Q: The target is an RNA ligase domain-containing protein from the PVC group of bacteria, possibly just one domain. How does the starting nanobody sit on it?

Target: MPVPNAENIVRAVTTEKYDGERISPSLFEGRDASVSRLAVVPLEDQWELLRRHVEKPPQRLLALLGEINVGTLARIGLNYAPQPTVLTVEAAPLPEFPSHGVIPQKITRGLATQIVRNLTRHAGPTA

Starting nanobody: QVQLVESGGGPVEAGGSLRLSCAASGRTSDIFIMAWFRQAPGKEREFLSVLLWETGRTSIADSVKGRFTMSRDPAKITVYLQMNGLKPEDTAVYYCAAALRLRSPGTVTEENFADWGQGTQVTVSS

A model of the two together, with the target as the first chain:
């Protein structure tokens, strides 16, 4: 089920992909990148949801959420001059992850770099 | 860049408790992450706990989970390691570490940290 261009999504950024300053393009490289739909689960609830699915304590922690609009993602793909790419988000709900979606297309390192540069970062709630 | 001073170590009987402190000074406004490690005689340095500074969120190594807890006081720019149920195998030098940036993305390991304290000795007698 295609996710509308009007929606925003988040992707979990762990300490494997973030050094405290830079987000690695490897966050999006490859196929079937997992995302979470903000239309289904509000931002303040995304932290506990995503921590359960991405953390490998004690040494892999959820550091940030990276937010992007689906329409902006699609525009980045189509404007990628080396190889214009159709990027979409498909709804892929799971029992304990109802907001789950995927970007099914292959994302190269160059394209992933452009996506990462366009993320809005959220540091999460204070513990 | 960041100076770290541990305190609170010393001798303790098995089953006892200690609270270690690590006070940070210098370029403390940019701290991303702080951690506790320990090194027993003849062994490699062991990761114990990590704290993400902006939010205060922590994680604890499985070997000490349920006995050790990491926390912070943001006003004092200090992290703590509360150690309960101490055993002779907890005998080690305990080190505090801080990073403004992890030196290499990946799992959080000792080589990622630029700033280290001098360590504080914990000796657990049976």
């Amino acid at each position: 089920m295609p996710v509308p261009n009007a929606e925003n999504i988040v992707r979990a950024v762990t300490t494997e992909k973030y050094d405290g300053e830079r987000i690695s393009p490897s966050l999006f490289e490859g196929r079937d990148a997992s995302v979470s739909r903000l239309a289904v689960v509000p931002l303040e609830d995304q932290w506990e949801l995503l921590r359960r699915h991405v953390e490998k304590p004690p040494q892999r922690l959820l550091a940030l959420l990276g937010e992007i609009n689906v329409g902006t993602l699609a525009r980045i793909g189509l404007n990628y001059a080396p190889q214009p790419t159709v990027l979409t988000v498909e709804a892929a709900p799971l029992p304990e992850f109802p907001s789950h979606g995927v970007i099914p297309q292959k994302i190269t390192r160059g394209l992933a770099t452009q996506i990462v540069r366009n993320l809005t970062r959220h540091a999460g709630p204070t513990a | 860049q960041v100076q770290l001073v541990e305190s609170g170590g010393g001798p303790v009987e098995a089953g006892g408790s200690l609270r270690l402190s690590c006070a940070a000074s210098g370029r403390t406004s940019d701290i991303f992450i702080m951690a506790w490690f320990r090194q027993a005689p003849g062994k490699e340095r062991e990761f114990l706990s990590v704290l993400l500074w902006e939010t205060g969120r922590t994680s604890i190594a499985d070997s000490v989970k349920g006995r050790f807890t990491m926390s912070r006081d943001p006003a004092k720019i200090t992290v703590y390691l509360q150690m309960n149920g101490l055993k002779p195998e907890d005998t080690a030098v305990y080190y505090c570490a801080a990073a403004l940036r992890l030196r290499s993305p990946g799992t959080v390991t000792e080589e990622n940290f630029a700033d280290w304290g001098q360590g504080t000795q914990v000796t657990v007698s049976s």

A: All structures and binding effects here are computed, not measured. Numbering is sequential along each chain, not by an antibody scheme. The nanobody mostly meets loops. Its Phe32, Arg101 and Leu102 engage target Tyr18 to Glu21, framework Phe47 rests on target Pro58, and CDR2 reaches target Arg51, Leu61 and the C-terminal tail.

Q: Take binder Ser59 to Tyr in CDR2. The serine grazes target Pro57, Pro58 and Leu61.

A: This is predicted to be tolerated, with no real gain. Tyrosine hydrogen-bonds to target Glu55 and packs against Pro57 and Leu61, yet the parent sequence, the best so far, stays unchanged.

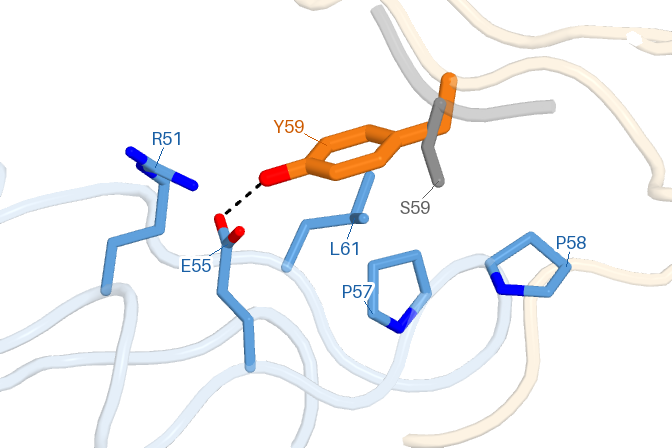
Ser59 to Tyr near target Glu55, Pro57 and Leu61, with the old side chain gray, the new one orange and target residues blue. Throughout, dashed lines are the polar contacts of just the one model drawn; only those that persist from model to model count as bonds in the text.

Q: What about Phe32 to Leu with Thr109 to Trp? The CDR1 phenylalanine covers target Tyr18, Asp19 and Gly20; the CDR3 threonine has no steady contact.

A: The pair is computed to be strongly unfavorable, and no reliable pose emerges. Losing the ring or adding tryptophan's bulk could be responsible.

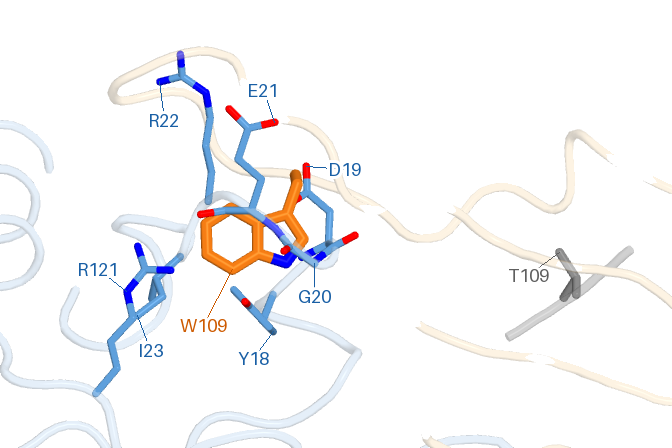
Thr109 to Trp, overlaid on the parent's pose, with target Tyr18 to Ile23.

Q: And Leu102 to Val with Gly106 to Leu, both in CDR3? Leu102 packs on target Asp19 and shares a backbone hydrogen bond with it. Gly106 brushes target Thr15, Glu16 and Gln59.

A: This mutant is predicted to be very damaging, with no dependable placement. Valine may be too short, or leucine may crowd the loop.

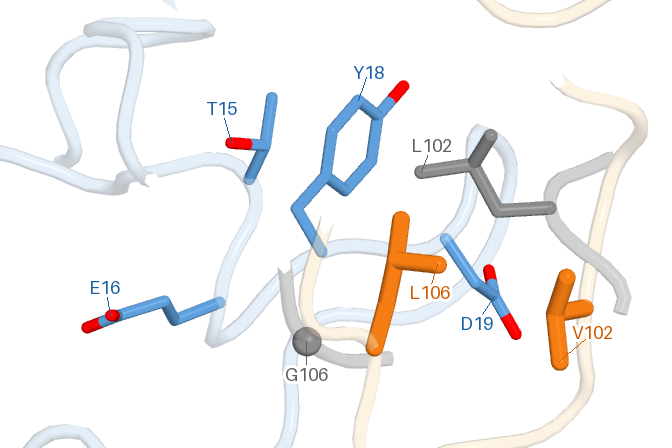
Leu102 to Val and Gly106 to Leu near target Thr15, Glu16 and Asp19.

Q: Suppose Leu100 to Arg accompanies Leu102 to Ile. Leu100, also in CDR3, only skims target Asp19 and Gly20, while Leu102 holds Asp19.

A: Together they are computed to be unfavorable. Ile102 keeps the backbone bond and packs on target Thr15, but Arg100 gains nothing, and binder Arg101 loses its salt bridge to Glu21. That loss may explain the decline.

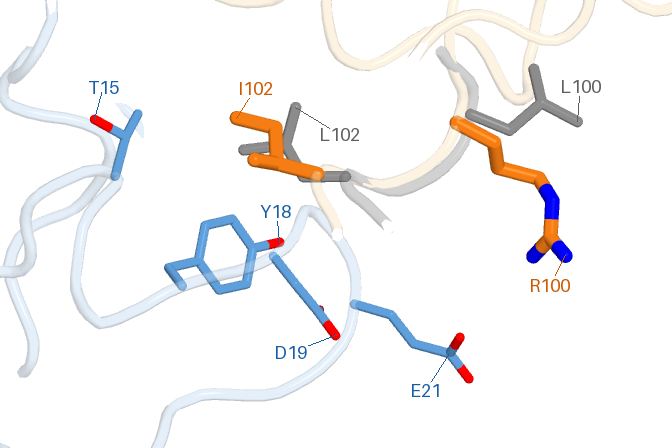
Leu100 to Arg and Leu102 to Ile near target Thr15, Asp19 and Glu21.

Q: How about Arg57 to Gln with Leu102 to Thr? The CDR2 arginine lies against target Pro125 and Arg51, despite the latter's like charge; Leu102 sits on Asp19.

A: The change is predicted to be severely damaging, leaving the pose uncertain. Any relief from charge repulsion seems outweighed, perhaps by lost packing at either site.

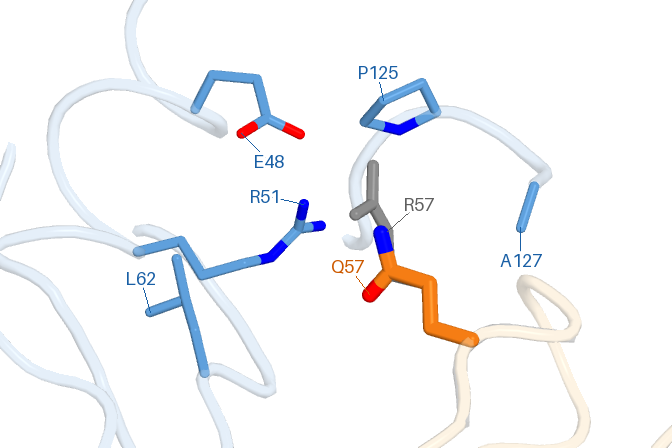
Arg57 to Gln, overlaid on the parent's pose, near target Arg51 and Pro125.

Q: Consider Thr55 to Phe with Arg101 to Tyr. Thr55, in CDR2, touches target Ala123 and Pro125 and bonds backbone to backbone with Ala127. Arg101, in CDR3, forms salt bridges to target Asp19 and Glu21.

A: This is computed to be highly unfavorable, without a trustworthy pose. Tyrosine cannot supply the positive charge those acids presumably favor, though Phe55 may also interfere.

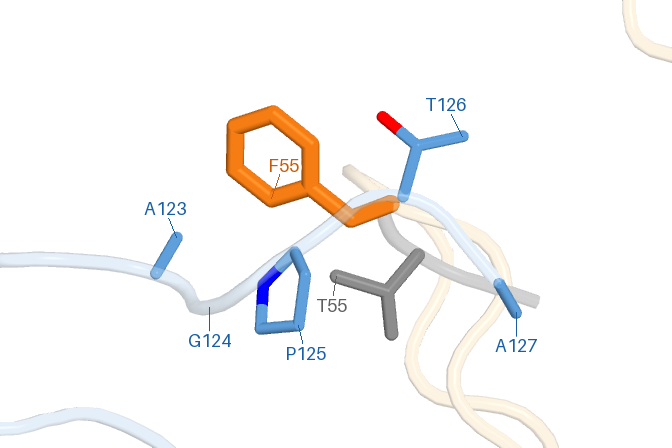
Thr55 to Phe beside target Ala123 to Ala127.

Q: What of Glu54 to Leu with Arg101 to Ser? Glu54, in CDR2, rests on target Ala123, and Arg101 pairs with the two acids.

A: These are predicted to be damaging, and the pose is again unresolved. Losing the salt bridges is a plausible cause, but neither substitution is isolated.

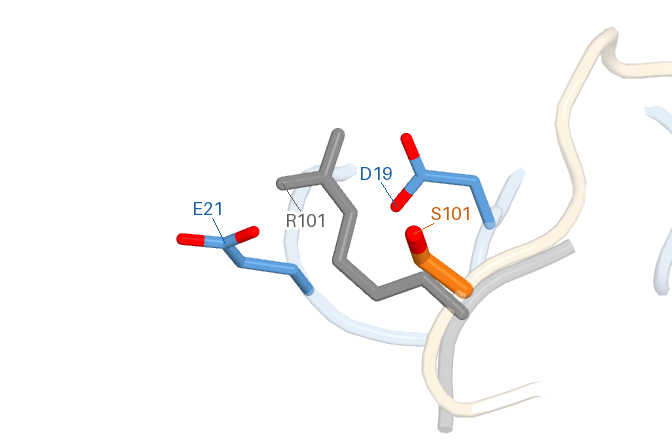
Arg101 to Ser near target Asp19 and Glu21.

Q: Take Thr107 to Ile with Val108 to Pro in CDR3. The threonine packs on target Gln59; the valine hardly reaches Thr15 and Gln59.

A: The pair is computed to be favorable and enters the parent sequence. Ile107 packs against target Thr15 and Leu61, and Pro108 against Pro58 and Gln59. Added nonpolar contact probably helps, and proline may steady the loop.

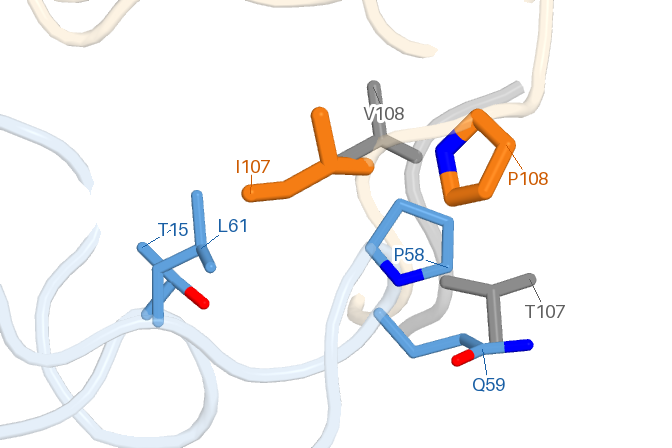
Thr107 to Ile and Val108 to Pro near target Thr15, Pro58 and Leu61, with the old binder overlaid on the new pose.

Q: And Arg57 to Pro with Ser59 to Asn? In this parent, Arg57 lies against target Arg51 and forms a salt bridge with target Glu55. Ser59 packs on target Pro58 and Leu61.

A: The mutant is predicted to be very damaging. Binder Pro57 still touches Arg51, Asn59 shifts to the target's Pro57, and binder Glu54 leaves Ala123. New contacts elsewhere apparently cannot offset the lost salt bridge or possible backbone strain from proline.

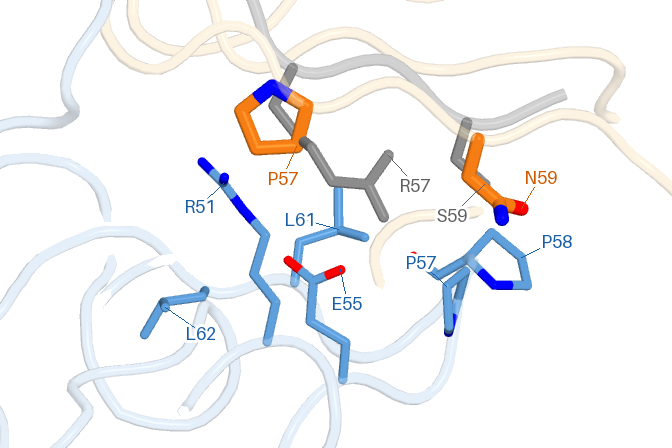
Arg57 to Pro and Ser59 to Asn near target Arg51, Glu55 and Pro57.

Q: What about Leu102 to Ile alone, at the contact with target Asp19?

A: It is predicted to be advantageous and is kept. Isoleucine preserves the packing and backbone bond, while binder Leu52 gains target Ala63 and Arg101 loses some packing on Asp19. These shifts do not clearly explain the gain. The result casts suspicion on Arg100 in the earlier pairing, although the parent differs.

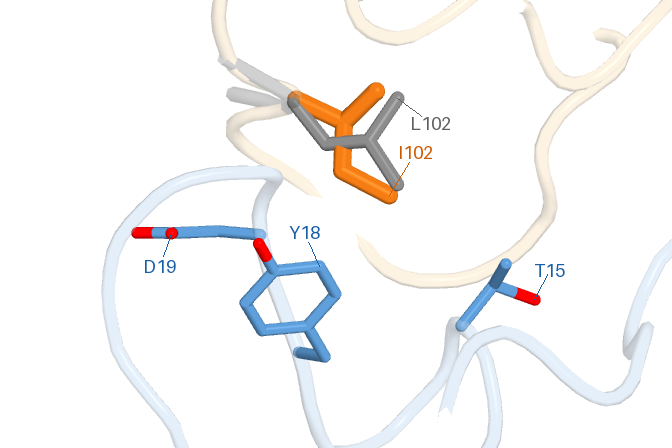
Leu102 to Ile near target Thr15, Tyr18 and Asp19.

Q: Suppose Leu100 to Lys joins Pro108 to Ser. Leu100 grazes target Asp19 and Gly20; Pro108 packs on target Pro58 and Gln59.

A: The effect is computed to be neutral, so neither is adopted. Lys100 stays marginal and Ser108 loosens its contact, but binder Ile107 gains a backbone hydrogen bond to Gln59, which may compensate.

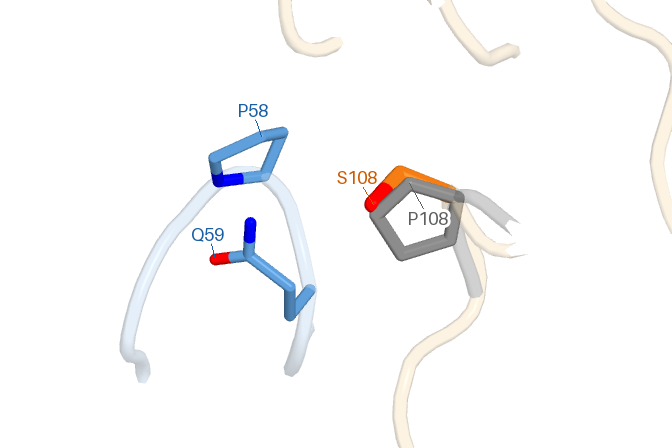
Pro108 to Ser near target Pro58 and Gln59.

Q: How about Arg57 to Asn with Ser59 to Asp? The arginine meets target Arg51 and Glu55, the serine Pro58 and Leu61.

A: This is computed to be strongly unfavorable. Asn57 offers only a hydrogen bond to Glu55, Asp59 packs on target Pro57 and Pro58, and binder Arg101 loses packing on Glu21. Removing a positive charge and adding a negative one probably suits the region around target Glu55 poorly.

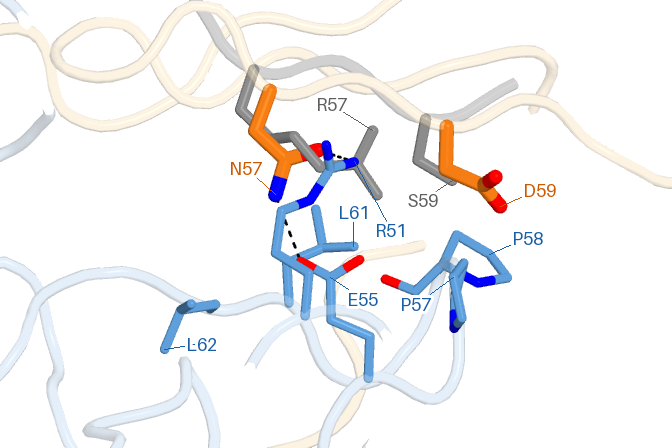
Arg57 to Asn and Ser59 to Asp near target Glu55, Pro57 and Pro58.

Q: Consider Thr55 to Asn with Gly106 to Asp. Thr55 now rests on target Gly124, and Gly106 just brushes target Gln59.

A: Predicted to be advantageous, both are carried forward. Asn55 hydrogen-bonds to the backbone of target Ala123, and its own backbone bonds to Ala127. Asp106 remains peripheral, while binder Ile107 gains the backbone bond to Gln59. These bonds may explain the improvement, though the credit cannot be divided.

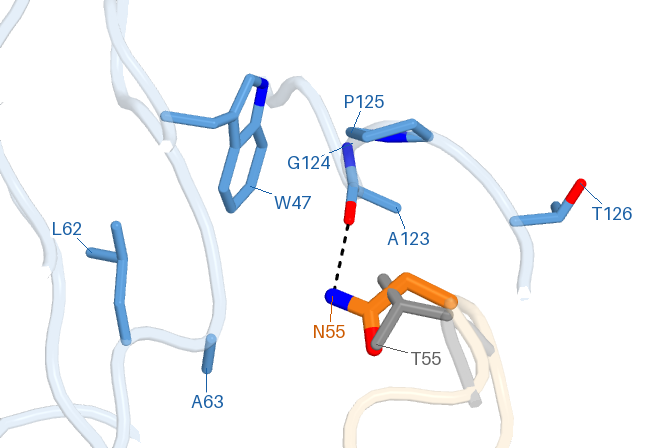
Thr55 to Asn beside target Ala123 to Thr126.

Q: And Ser59 to Gly with Arg103 to Lys? Ser59 lies on target Pro58 and Leu61; Arg103, in CDR3, has no lasting contact.

A: The combination is computed to be favorable and joins the parent sequence. Gly59 only skims target Pro57, Pro58 and Leu61, and Lys103 makes no steady contact, so the contacts leave the gain unexplained.

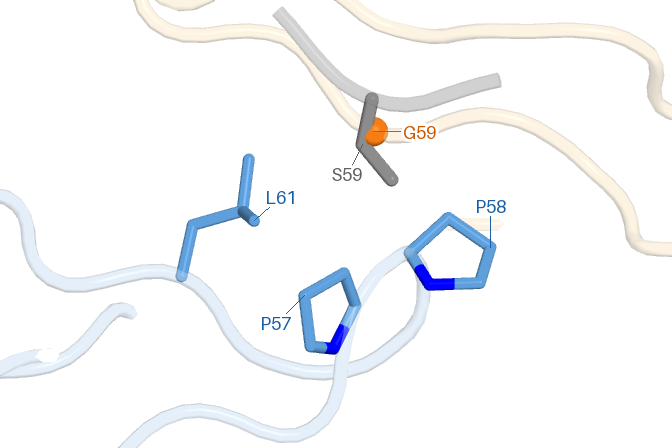
Ser59 to Gly near target Pro57, Pro58 and Leu61.

Q: What of Phe32 to Ala with Arg57 to Tyr? Phe32 now covers target Thr15 as well as Tyr18 to Gly20, and Arg57 still meets Arg51 and Glu55.

A: This mutant is predicted to be severely damaging, with no reliable pose. It removes both a broad packing surface and a salt bridge, and either loss could suffice.

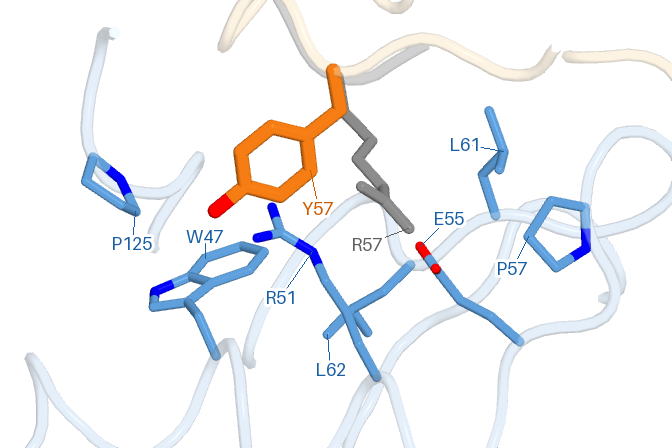
Arg57 to Tyr, overlaid on the parent's pose, near target Arg51 and Glu55.

Q: Take Phe32 to Leu by itself, over that same target patch.

A: Even alone it is computed to be highly unfavorable, and the pose becomes uncertain. Hydrophobicity seems insufficient: the flat ring probably covers the loop around Gly20 in a way leucine cannot.

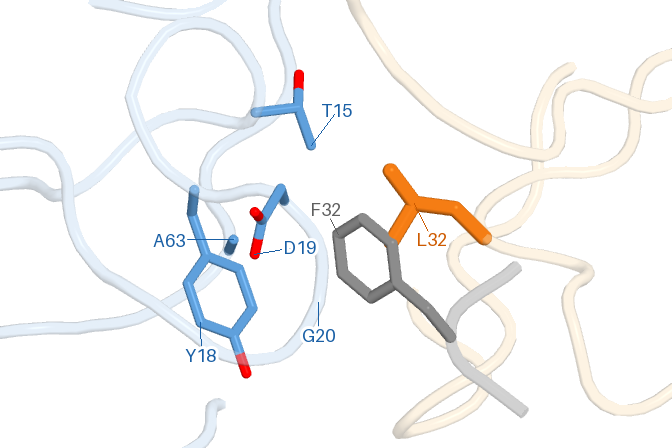
Phe32 to Leu near target Thr15, Tyr18, Asp19 and Gly20.

Q: How about Leu100 to Lys with Ile107 to Gly? Leu100 skims target Asp19 and Gly20. Ile107 packs on target Thr15, Gln59 and Leu61, with a backbone bond to Gln59.

A: The pair is predicted to be very damaging. Gly107 only grazes Gln59, Lys100 only grazes Asp19, and binder Ile102 and Pro108 lose packing on Asp19 and Pro58 respectively, despite gains elsewhere. Since an earlier mutant tolerates Lys100, losing the isoleucine is the likelier cause.

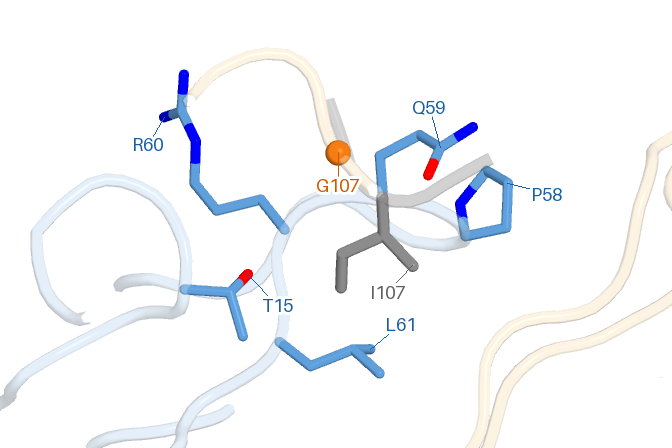
Ile107 to Gly near target Thr15, Gln59 and Leu61.

Q: Which design comes out best?

A: The one carrying Asn55, Gly59, Ile102, Lys103, Asp106, Ile107 and Pro108. Its predicted binding is far better than the starting design's, and its interface is modelled with confidence.

Final nanobody: QVQLVESGGGPVEAGGSLRLSCAASGRTSDIFIMAWFRQAPGKEREFLSVLLWENGRTGIADSVKGRFTMSRDPAKITVYLQMNGLKPEDTAVYYCAAALRIKSPDIPTEENFADWGQGTQVTVSS

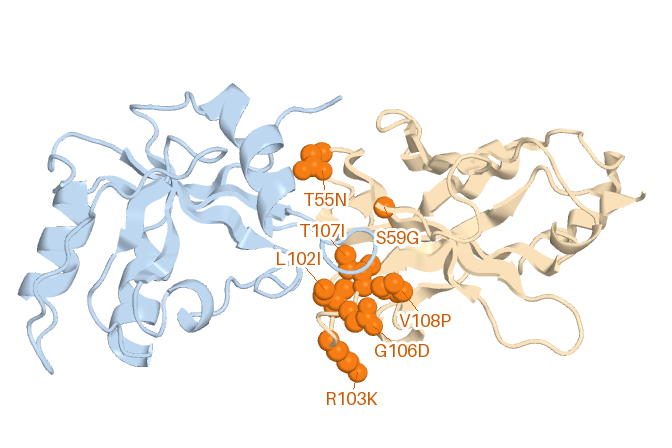
The final complex, with target pale blue, binder pale orange and side chains that differ from the start as orange spheres.

Q: What does this target want from a binder?

A: The predictions favor an aromatic ring at binder position 32 over target Tyr18 to Gly20, and isoleucine at 102 against Asp19. They favor arginine at 101 for target Asp19 and Glu21, and at 57 for target Glu55, though both are only ever replaced alongside other substitutions. Binder Ile107 supplies nonpolar bulk between target Thr15 and Leu61, with Pro108 beside it on Pro58. Binder Asn55 offers a polar group to the tail's backbone, and position 59 needs no side chain.

They argue against shrinking Phe32 or Ile107, removing either arginine, or adding positive charge at 100 merely because target acids lie nearby.